The target was an aspartyl protease from the TACK group of archaea, possibly just one domain of it: MSNKTYSIQFELVKHLITFPAYVNGKGPFDFWLDTGGPGLMLRRFLAEELGLEVIDTGRKGVGAGGEVPILVTTVKSFQFGELELENVQVHVLELTGMEEKFGHKFYGCIGYEVLKEFKVCIDYPKRELMLTK

The starting binder was a helical miniprotein of 89 residues: DDEKEKVLDIILFAATTIKTLAKDKDSAKEVRKNVKKAIKEALKSGFDDDFLKNFLKQLLKEIEKVGDDIKELKKLAEILLKMYKKLAQ

Co-folded model of the target and the binder:
Amino acid sequence: MSNKTYSIQFELVKHLITFPAYVNGKGPFDFWLDTGGPGLMLRRFLAEELGLEVIDTGRKGVGAGGEVPILVTTVKSFQFGELELENVQVHVLELTGMEEKFGHKFYGCIGYEVLKEFKVCIDYPKRELMLTK
Amino acid sequence: DDEKEKVLDIILFAATTIKTLAKDKDSAKEVRKNVKKAIKEALKSGFDDDFLKNFLKQLLKEIEKVGDDIKELKKLAEILLKMYKKLAQ
């Protein structure tokens, strides 16, 4: 049985694993890895910049200041490193304050729903994220 | 419960994908194909609940019946989103 390993070269921004990604063929946009997050998340301003319709699910999630609406959209493609995802439903979040906190512009993050299909290896010395399936 | 969540995920995926990606006849055709693929994959994963299984089979038929008609696809997406909101509470 053959396994496929996808390599993503990353940088560290104040300890956040950070890598460029392309959304619907546009980019690069810096995303971070958040293994504790639910899935692929776009910041709202990116969804707006790309002209994506943002849909209110009618459900609420828990944010730092209480309940926040769960918003979604679907992107035709999301590409980072050697991996490309197609027709992916993603969450849309504001995530205000990121630039001030990290001194860096982030456009979203990758979490559980993307990562759950892979064996995830983080090689900090080599700055390499390896996803094997 | 797991099977209900699978169906809810499919309903939401179908609604959001139609609403965001179906913009002309060609993209509508592609969207239908991808939504049908997701439904078929869910059905292959198996269901013990016959009601949920039959619901997905019926949804597949409704998508096939609509064809490439963007207006009818968008109407279906609105119905699915309303259904999602009601059932997910």
């Amino acid at each position: 049985m053959s396994n496929k390993t996808y390599s993503i070269q990353f940088e560290l921004v104040k300890h956040l694993i950070t890598f460029p990604a392309y959304v619907n063929g546009k980019g690069p946009f810096d995303f971070w890895l958040d293994t504790g997050g639910p899935g692929l998340m776009l910041r709202r301003f990116l969804a707006e910049e790309l002209g994506l319709e943002v849909i209110d699910t009618g459900r609420k999630g828990v944010g730092a200041g209480g309940e926040v609406p769960i918003l979604v959209t679907t992107v035709k493609s999301f590409q980072f490193g050697e991996l490309e995802l197609e027709n992916v439903q993603v969450h849309v979040l504001e995530l205000t304050g990121m630039e001030e906190k990290f001194g860096h512009k982030f456009y979203g993050c990758i979490g559980y729903e993307v990562l759950k299909e892979f064996k995830v290896c983080i090689d900090y010395p080599k700055r390499e994220l390896m996803l094997t399936k | 419960d797991d099977e209900k969540e699978k169906v809810l995920d499919i309903i939401l995926f179908a609604a959001t994908t139609i609403k965001t990606l179906a913009k002309d006849k060609d993209s509508a055709k592609e969207v239908r194909k991808n939504v049908k693929k997701a439904i078929k994959e869910a059905l292959k994963s198996g269901f013990d609940d016959d009601f949920l299984k039959n619901f997905l089979k019926q949804l597949l038929k409704e998508i096939e019946k609509v064809g490439d008609d963007i207006k009818e696809l968008k109407k279906l997406a609105e119905i699915l989103l309303k259904m999602y909101k009601k059932l997910a509470q």

The site on the target combined strand residues Val72, Thr73, Thr74, Asn87 and Gln89 with loops bearing Glu53, Ile55 through Arg59, and Lys76. The binder faced it with helices 1 and 4 and a little of helix 2. Every structure and binding effect here was computed, and none was measured. Each trial began from, and was compared with, the best design so far, which we will call the template.

The first trial put serine in place of Thr17, aspartate in place of Tyr84 and histidine in place of Lys85. Together they were expected to reduce affinity sharply, and the binder could not be placed reliably. Thr17 had hydrogen-bonded to the target's Thr74, Tyr84 had met its Thr57 and Arg59, and Lys85 had rested on Thr57. No single replacement could be blamed.

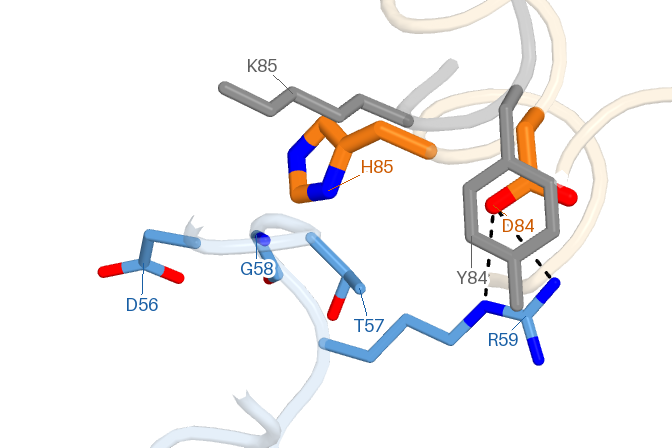
Histidine in place of Lys85 and aspartate in place of Tyr84 near target Asp56 to Arg59, with old side chains gray, new ones orange and target residues blue. Dashes in these pictures mark polar contacts in a single prediction; only those that persist from model to model count as bonds in the text.

Next came histidine in place of Leu12, tyrosine in place of Phe13 and leucine in place of Thr17, a set predicted to be very harmful. Its binding mode was uncertain. Leu12 had nestled against the target's Thr57, Val72 and Gln89, a patch that might suit polar histidine poorly, and leucine lacked the hydroxyl Thr17 had offered to target Thr74.

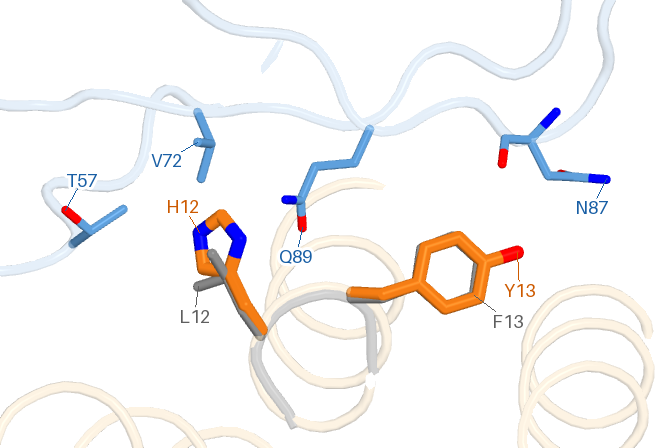
Histidine in place of Leu12 and tyrosine in place of Phe13, overlaid on the template's pose near target Thr57, Val72, Asn87 and Gln89.

Proline in place of Leu81 was expected to reduce affinity, and gave no dependable complex. The leucine had made a hydrophobic contact with the target's Ile55. Proline has less reach and no backbone NH, so it may also have disturbed helix 4.

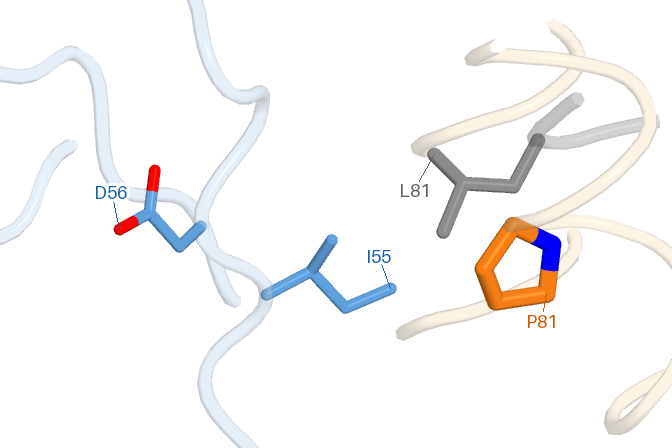
Proline in place of Leu81, beside target Ile55 and Asp56.

With phenylalanine in place of Leu21, the change was predicted to be harmful, and the binder's position was again unclear. Leu21 had lain against the target's Thr74 and Lys76, where a rigid ring perhaps fitted less easily.

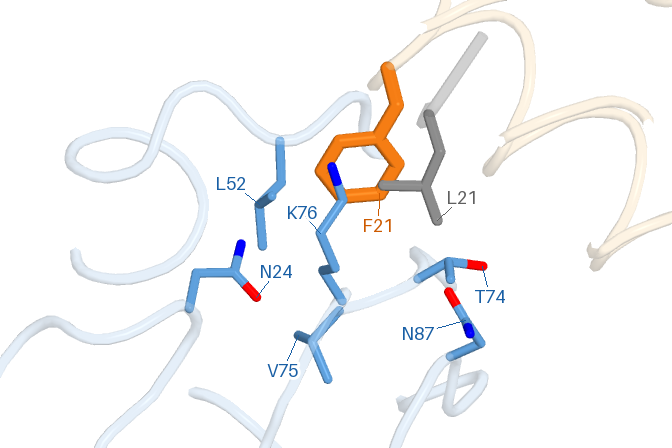
Phenylalanine in place of Leu21, near target Thr74, Lys76 and Asn87.

Aspartate in place of Asn34, histidine in place of Leu81 and aspartate in place of Ala88 were jointly expected to reduce affinity greatly. The original residues had touched the target's Asn87, Ile55 and Arg59, respectively. Two new charges and a polar ring arrived at once, and without a trustworthy model their effects could not be separated.

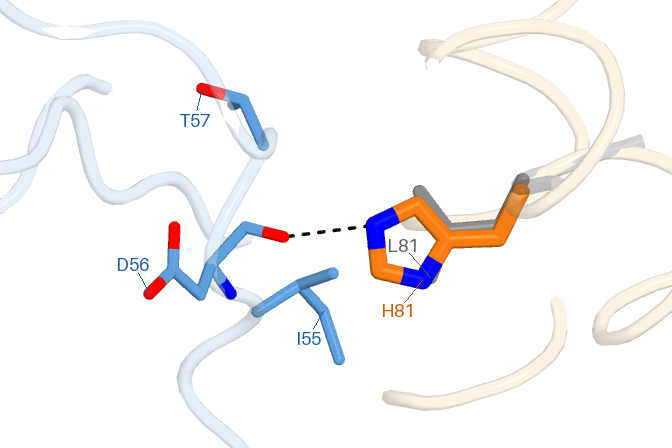
Histidine in place of Leu81, near target Ile55, Asp56 and Thr57.

Lysine in place of Thr20, on its own, was predicted to be very harmful, leaving no convincing bound arrangement. The threonine had sat against the target's Glu53 and Thr73 and hydrogen-bonded to the backbone of Thr74. A positive charge near Glu53 might look attractive, but this close approach probably favored a small side chain.

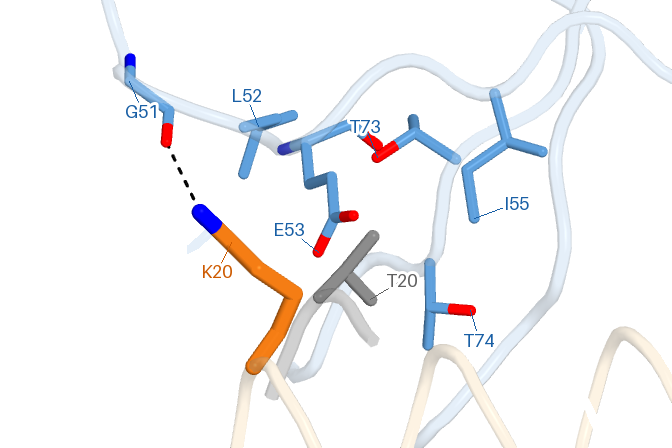
Lysine in place of Thr20, near target Glu53, Thr73 and Thr74.

Tyrosine in place of Phe13, now tried alone, was expected to enhance affinity. Like the phenylalanine, it made a backbone hydrogen bond with the target's Gln89, but it also leaned on that residue and hydrogen-bonded to the backbone of Asn87. The added hydroxyl likely explained the gain, even though the binder's Asn34 lost its own bond to Asn87. This design became the template, and it suggested that the second trial had suffered from its other replacements.

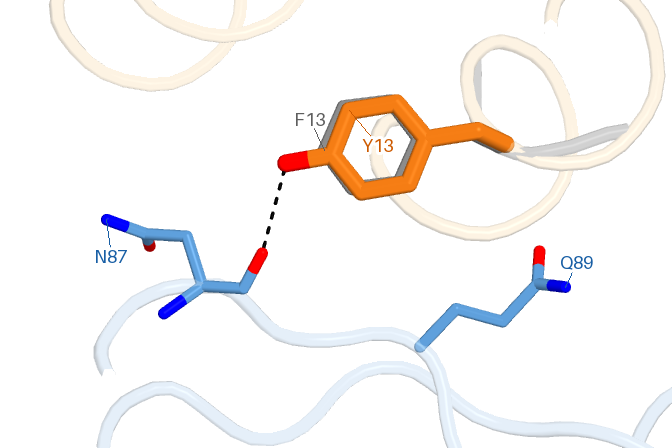
Tyrosine in place of Phe13, with target Asn87 and Gln89.

Glutamine in place of Asp24 was predicted to be harmless, though no better, and was not kept. The aspartate had made no steady contact, and glutamine only grazed the target's Asn24, Leu52 and Lys76. Nearby gains and losses seemed to cancel: the binder's Asp26 formed a salt bridge with target Lys76, for example, while Thr20 lost its hydrogen bond.

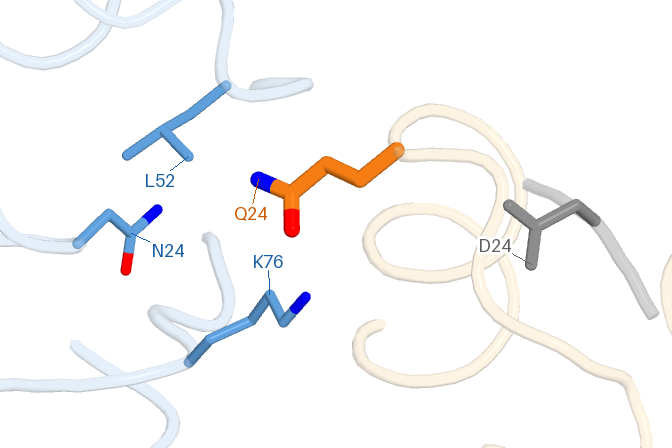
Glutamine in place of Asp24, with the old binder overlaid on the new pose near target Asn24, Leu52 and Lys76.

Serine in place of Lys85 was expected to reduce affinity. Lysine had lain against the target's Thr57, which serine scarcely reached, so length appeared to matter here.

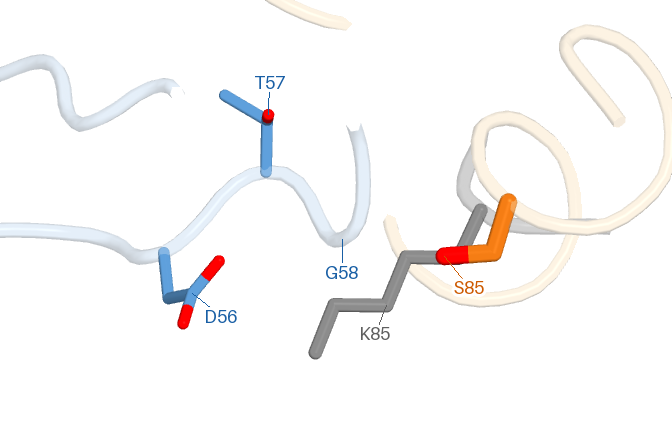
Serine in place of Lys85, near target Asp56, Thr57 and Gly58.

Phenylalanine in place of Tyr84 was expected to leave affinity about the same, and the tyrosine stayed. The ring still covered the target's Thr57 and Arg59, although the hydrogen bond to Arg59 disappeared and the binder's Leu12 drew away from target Val72. That hydroxyl seemed dispensable.

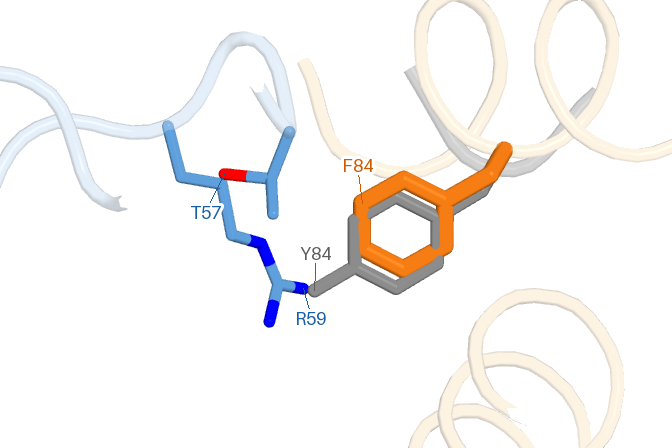
Phenylalanine in place of Tyr84, with target Thr57 and Arg59.

Alanine in place of Leu12 was predicted to be very harmful. Where leucine had filled the space by the target's Thr57, Val72 and Gln89, the methyl group only brushed the surface. The binder's Thr16 also traded its hydrogen bond from target Gln89 to Thr74, and Lys19 lost its salt bridge to target Glu53. Leucine's bulk probably helped to seat the whole helix.

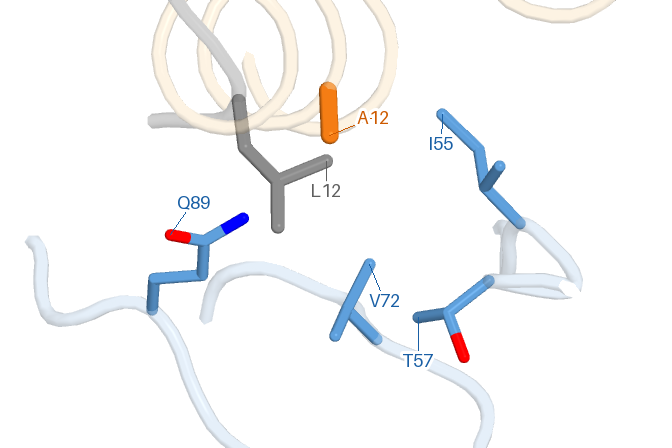
Alanine in place of Leu12, near target Ile55, Thr57, Val72 and Gln89.

The following trial combined tyrosine in place of Thr16, glutamine in place of Leu21 and alanine in place of Tyr84. A large reduction in affinity was expected, and no reliable pose emerged. Thr16 had been closely surrounded by the target's Ile55, Val72 to Thr74 and Gln89, so tyrosine may have been too big. Leu21's hydrophobic side chain and Tyr84's ring went too, leaving the cause open.

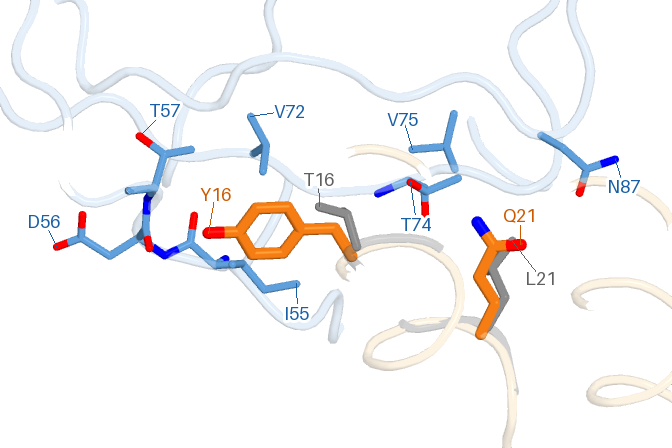
Tyrosine in place of Thr16 and glutamine in place of Leu21, overlaid on the template's pose near target Ile55, Val72, Thr74 and Asn87.

Valine in place of Ile63 was predicted to be harmless but brought no advantage, so the template stood. Neither residue, in helix 3, made steady contact with the target.

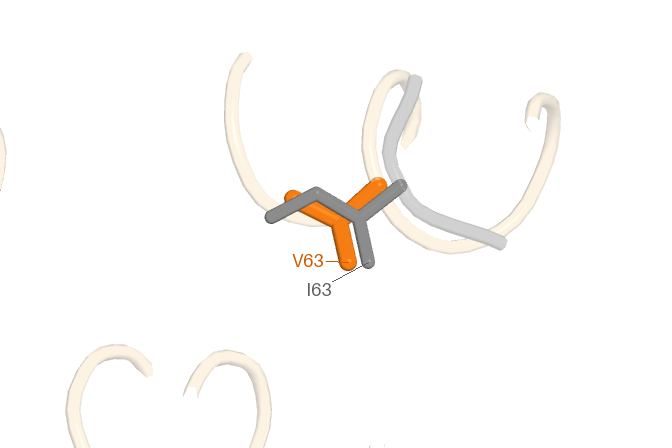
Valine in place of Ile63, with no target residue close enough to show.

Valine in place of Asn34 was predicted to be helpful and was carried forward. Both side chains rested against the target's Asn87, so the contacts alone did not explain the gain. Since the asparagine had already lost its hydrogen bond there, a nonpolar group may have been easier to bury.

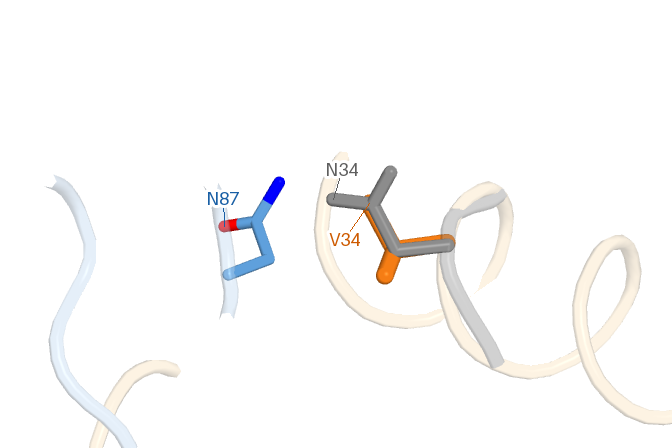
Valine in place of Asn34, beside target Asn87.

Then glutamine in place of Asp24, arginine in place of Lys85 and threonine in place of Ala88 were together expected to enhance affinity, and all entered the template. Lysine had touched the target's Thr57 and Gly58, whereas arginine hydrogen-bonded to the backbone of Asp56. Threonine kept alanine's contact with target Arg59. Gln24 again only skimmed the surface, and the salt bridge from Asp26 to target Lys76 reappeared. The glutamine's earlier neutral showing pointed toward the helix 4 replacements, but neither was tested alone.

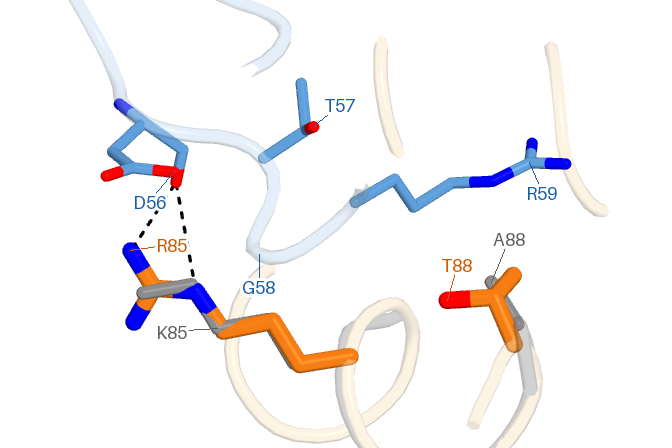
Arginine in place of Lys85 and threonine in place of Ala88, near target Asp56 to Arg59.

Isoleucine in place of Thr20 was expected to reduce affinity. It kept threonine's contact with the target's Thr74 and added Glu53, but the binder's Lys19 and Lys23 no longer nestled against Glu53, and Thr16 shifted from target Gln89 toward Ile55. As with lysine, a larger side chain seemed to fit poorly.

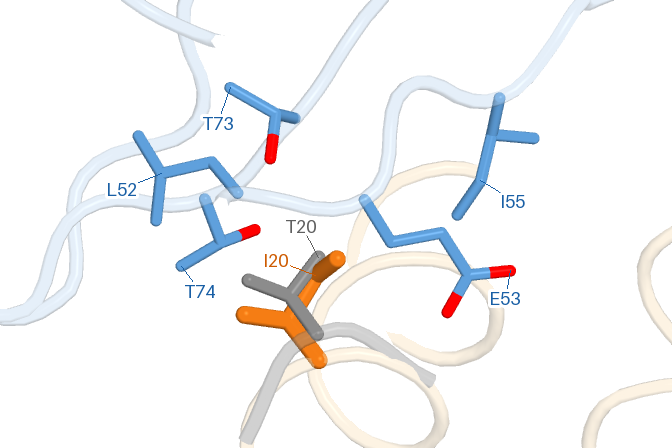
Isoleucine in place of Thr20, near target Glu53, Thr73 and Thr74.

Tyrosine in place of the binder's Leu52 was expected to make little difference to affinity and was not adopted. This helix 3 position had no lasting contact with the target before or after.

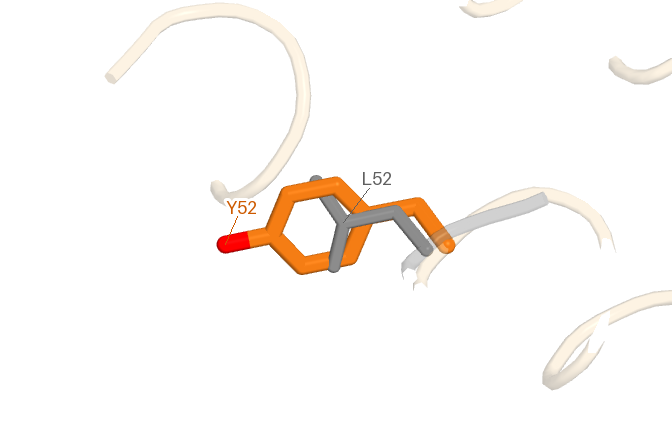
Tyrosine in place of binder Leu52, with no target residue near enough to draw.

The best design thus carried Tyr13, Gln24, Val34, Arg85 and Thr88. Its interface was modelled with confidence, and it was predicted to bind far better than the starting binder. Its sequence was: DDEKEKVLDIILYAATTIKTLAKQKDSAKEVRKVVKKAIKEALKSGFDDDFLKNFLKQLLKEIEKVGDDIKELKKLAEILLKMYRKLTQ

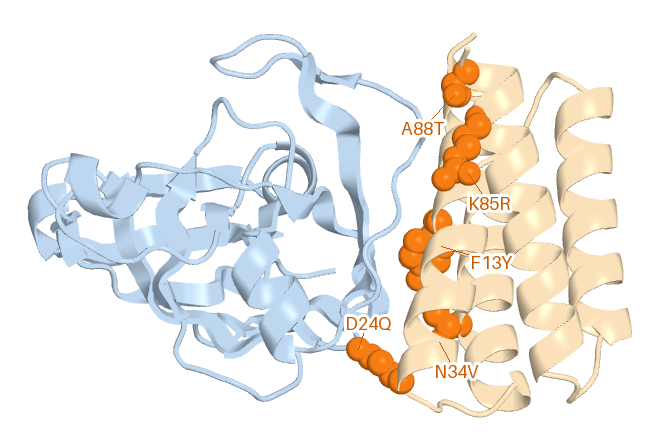
The final complex, with the target pale blue, the binder pale orange and side chains that differ from the start as orange spheres.

So what did this target want? On the binder's helix 1, the predictions favored a bulky aliphatic residue at 12 against the target's Thr57, Val72 and Gln89, a tyrosine at 13 reaching the backbone of Asn87, and a small threonine at 20. Leucine was preferred to phenylalanine at 21. Thr16 and Thr17 supplied hydrogen bonds, though neither was varied alone, and the binder's Lys19 and Asp26 paired with the target's Glu53 and Lys76.

Elsewhere on the binder, the predictions favored valine at 34, leucine at 81 and a long side chain at 85, and accepted either tyrosine or phenylalanine at 84. They argued against shrinking positions 12 or 85, enlarging 20 or 21, and putting proline at 81.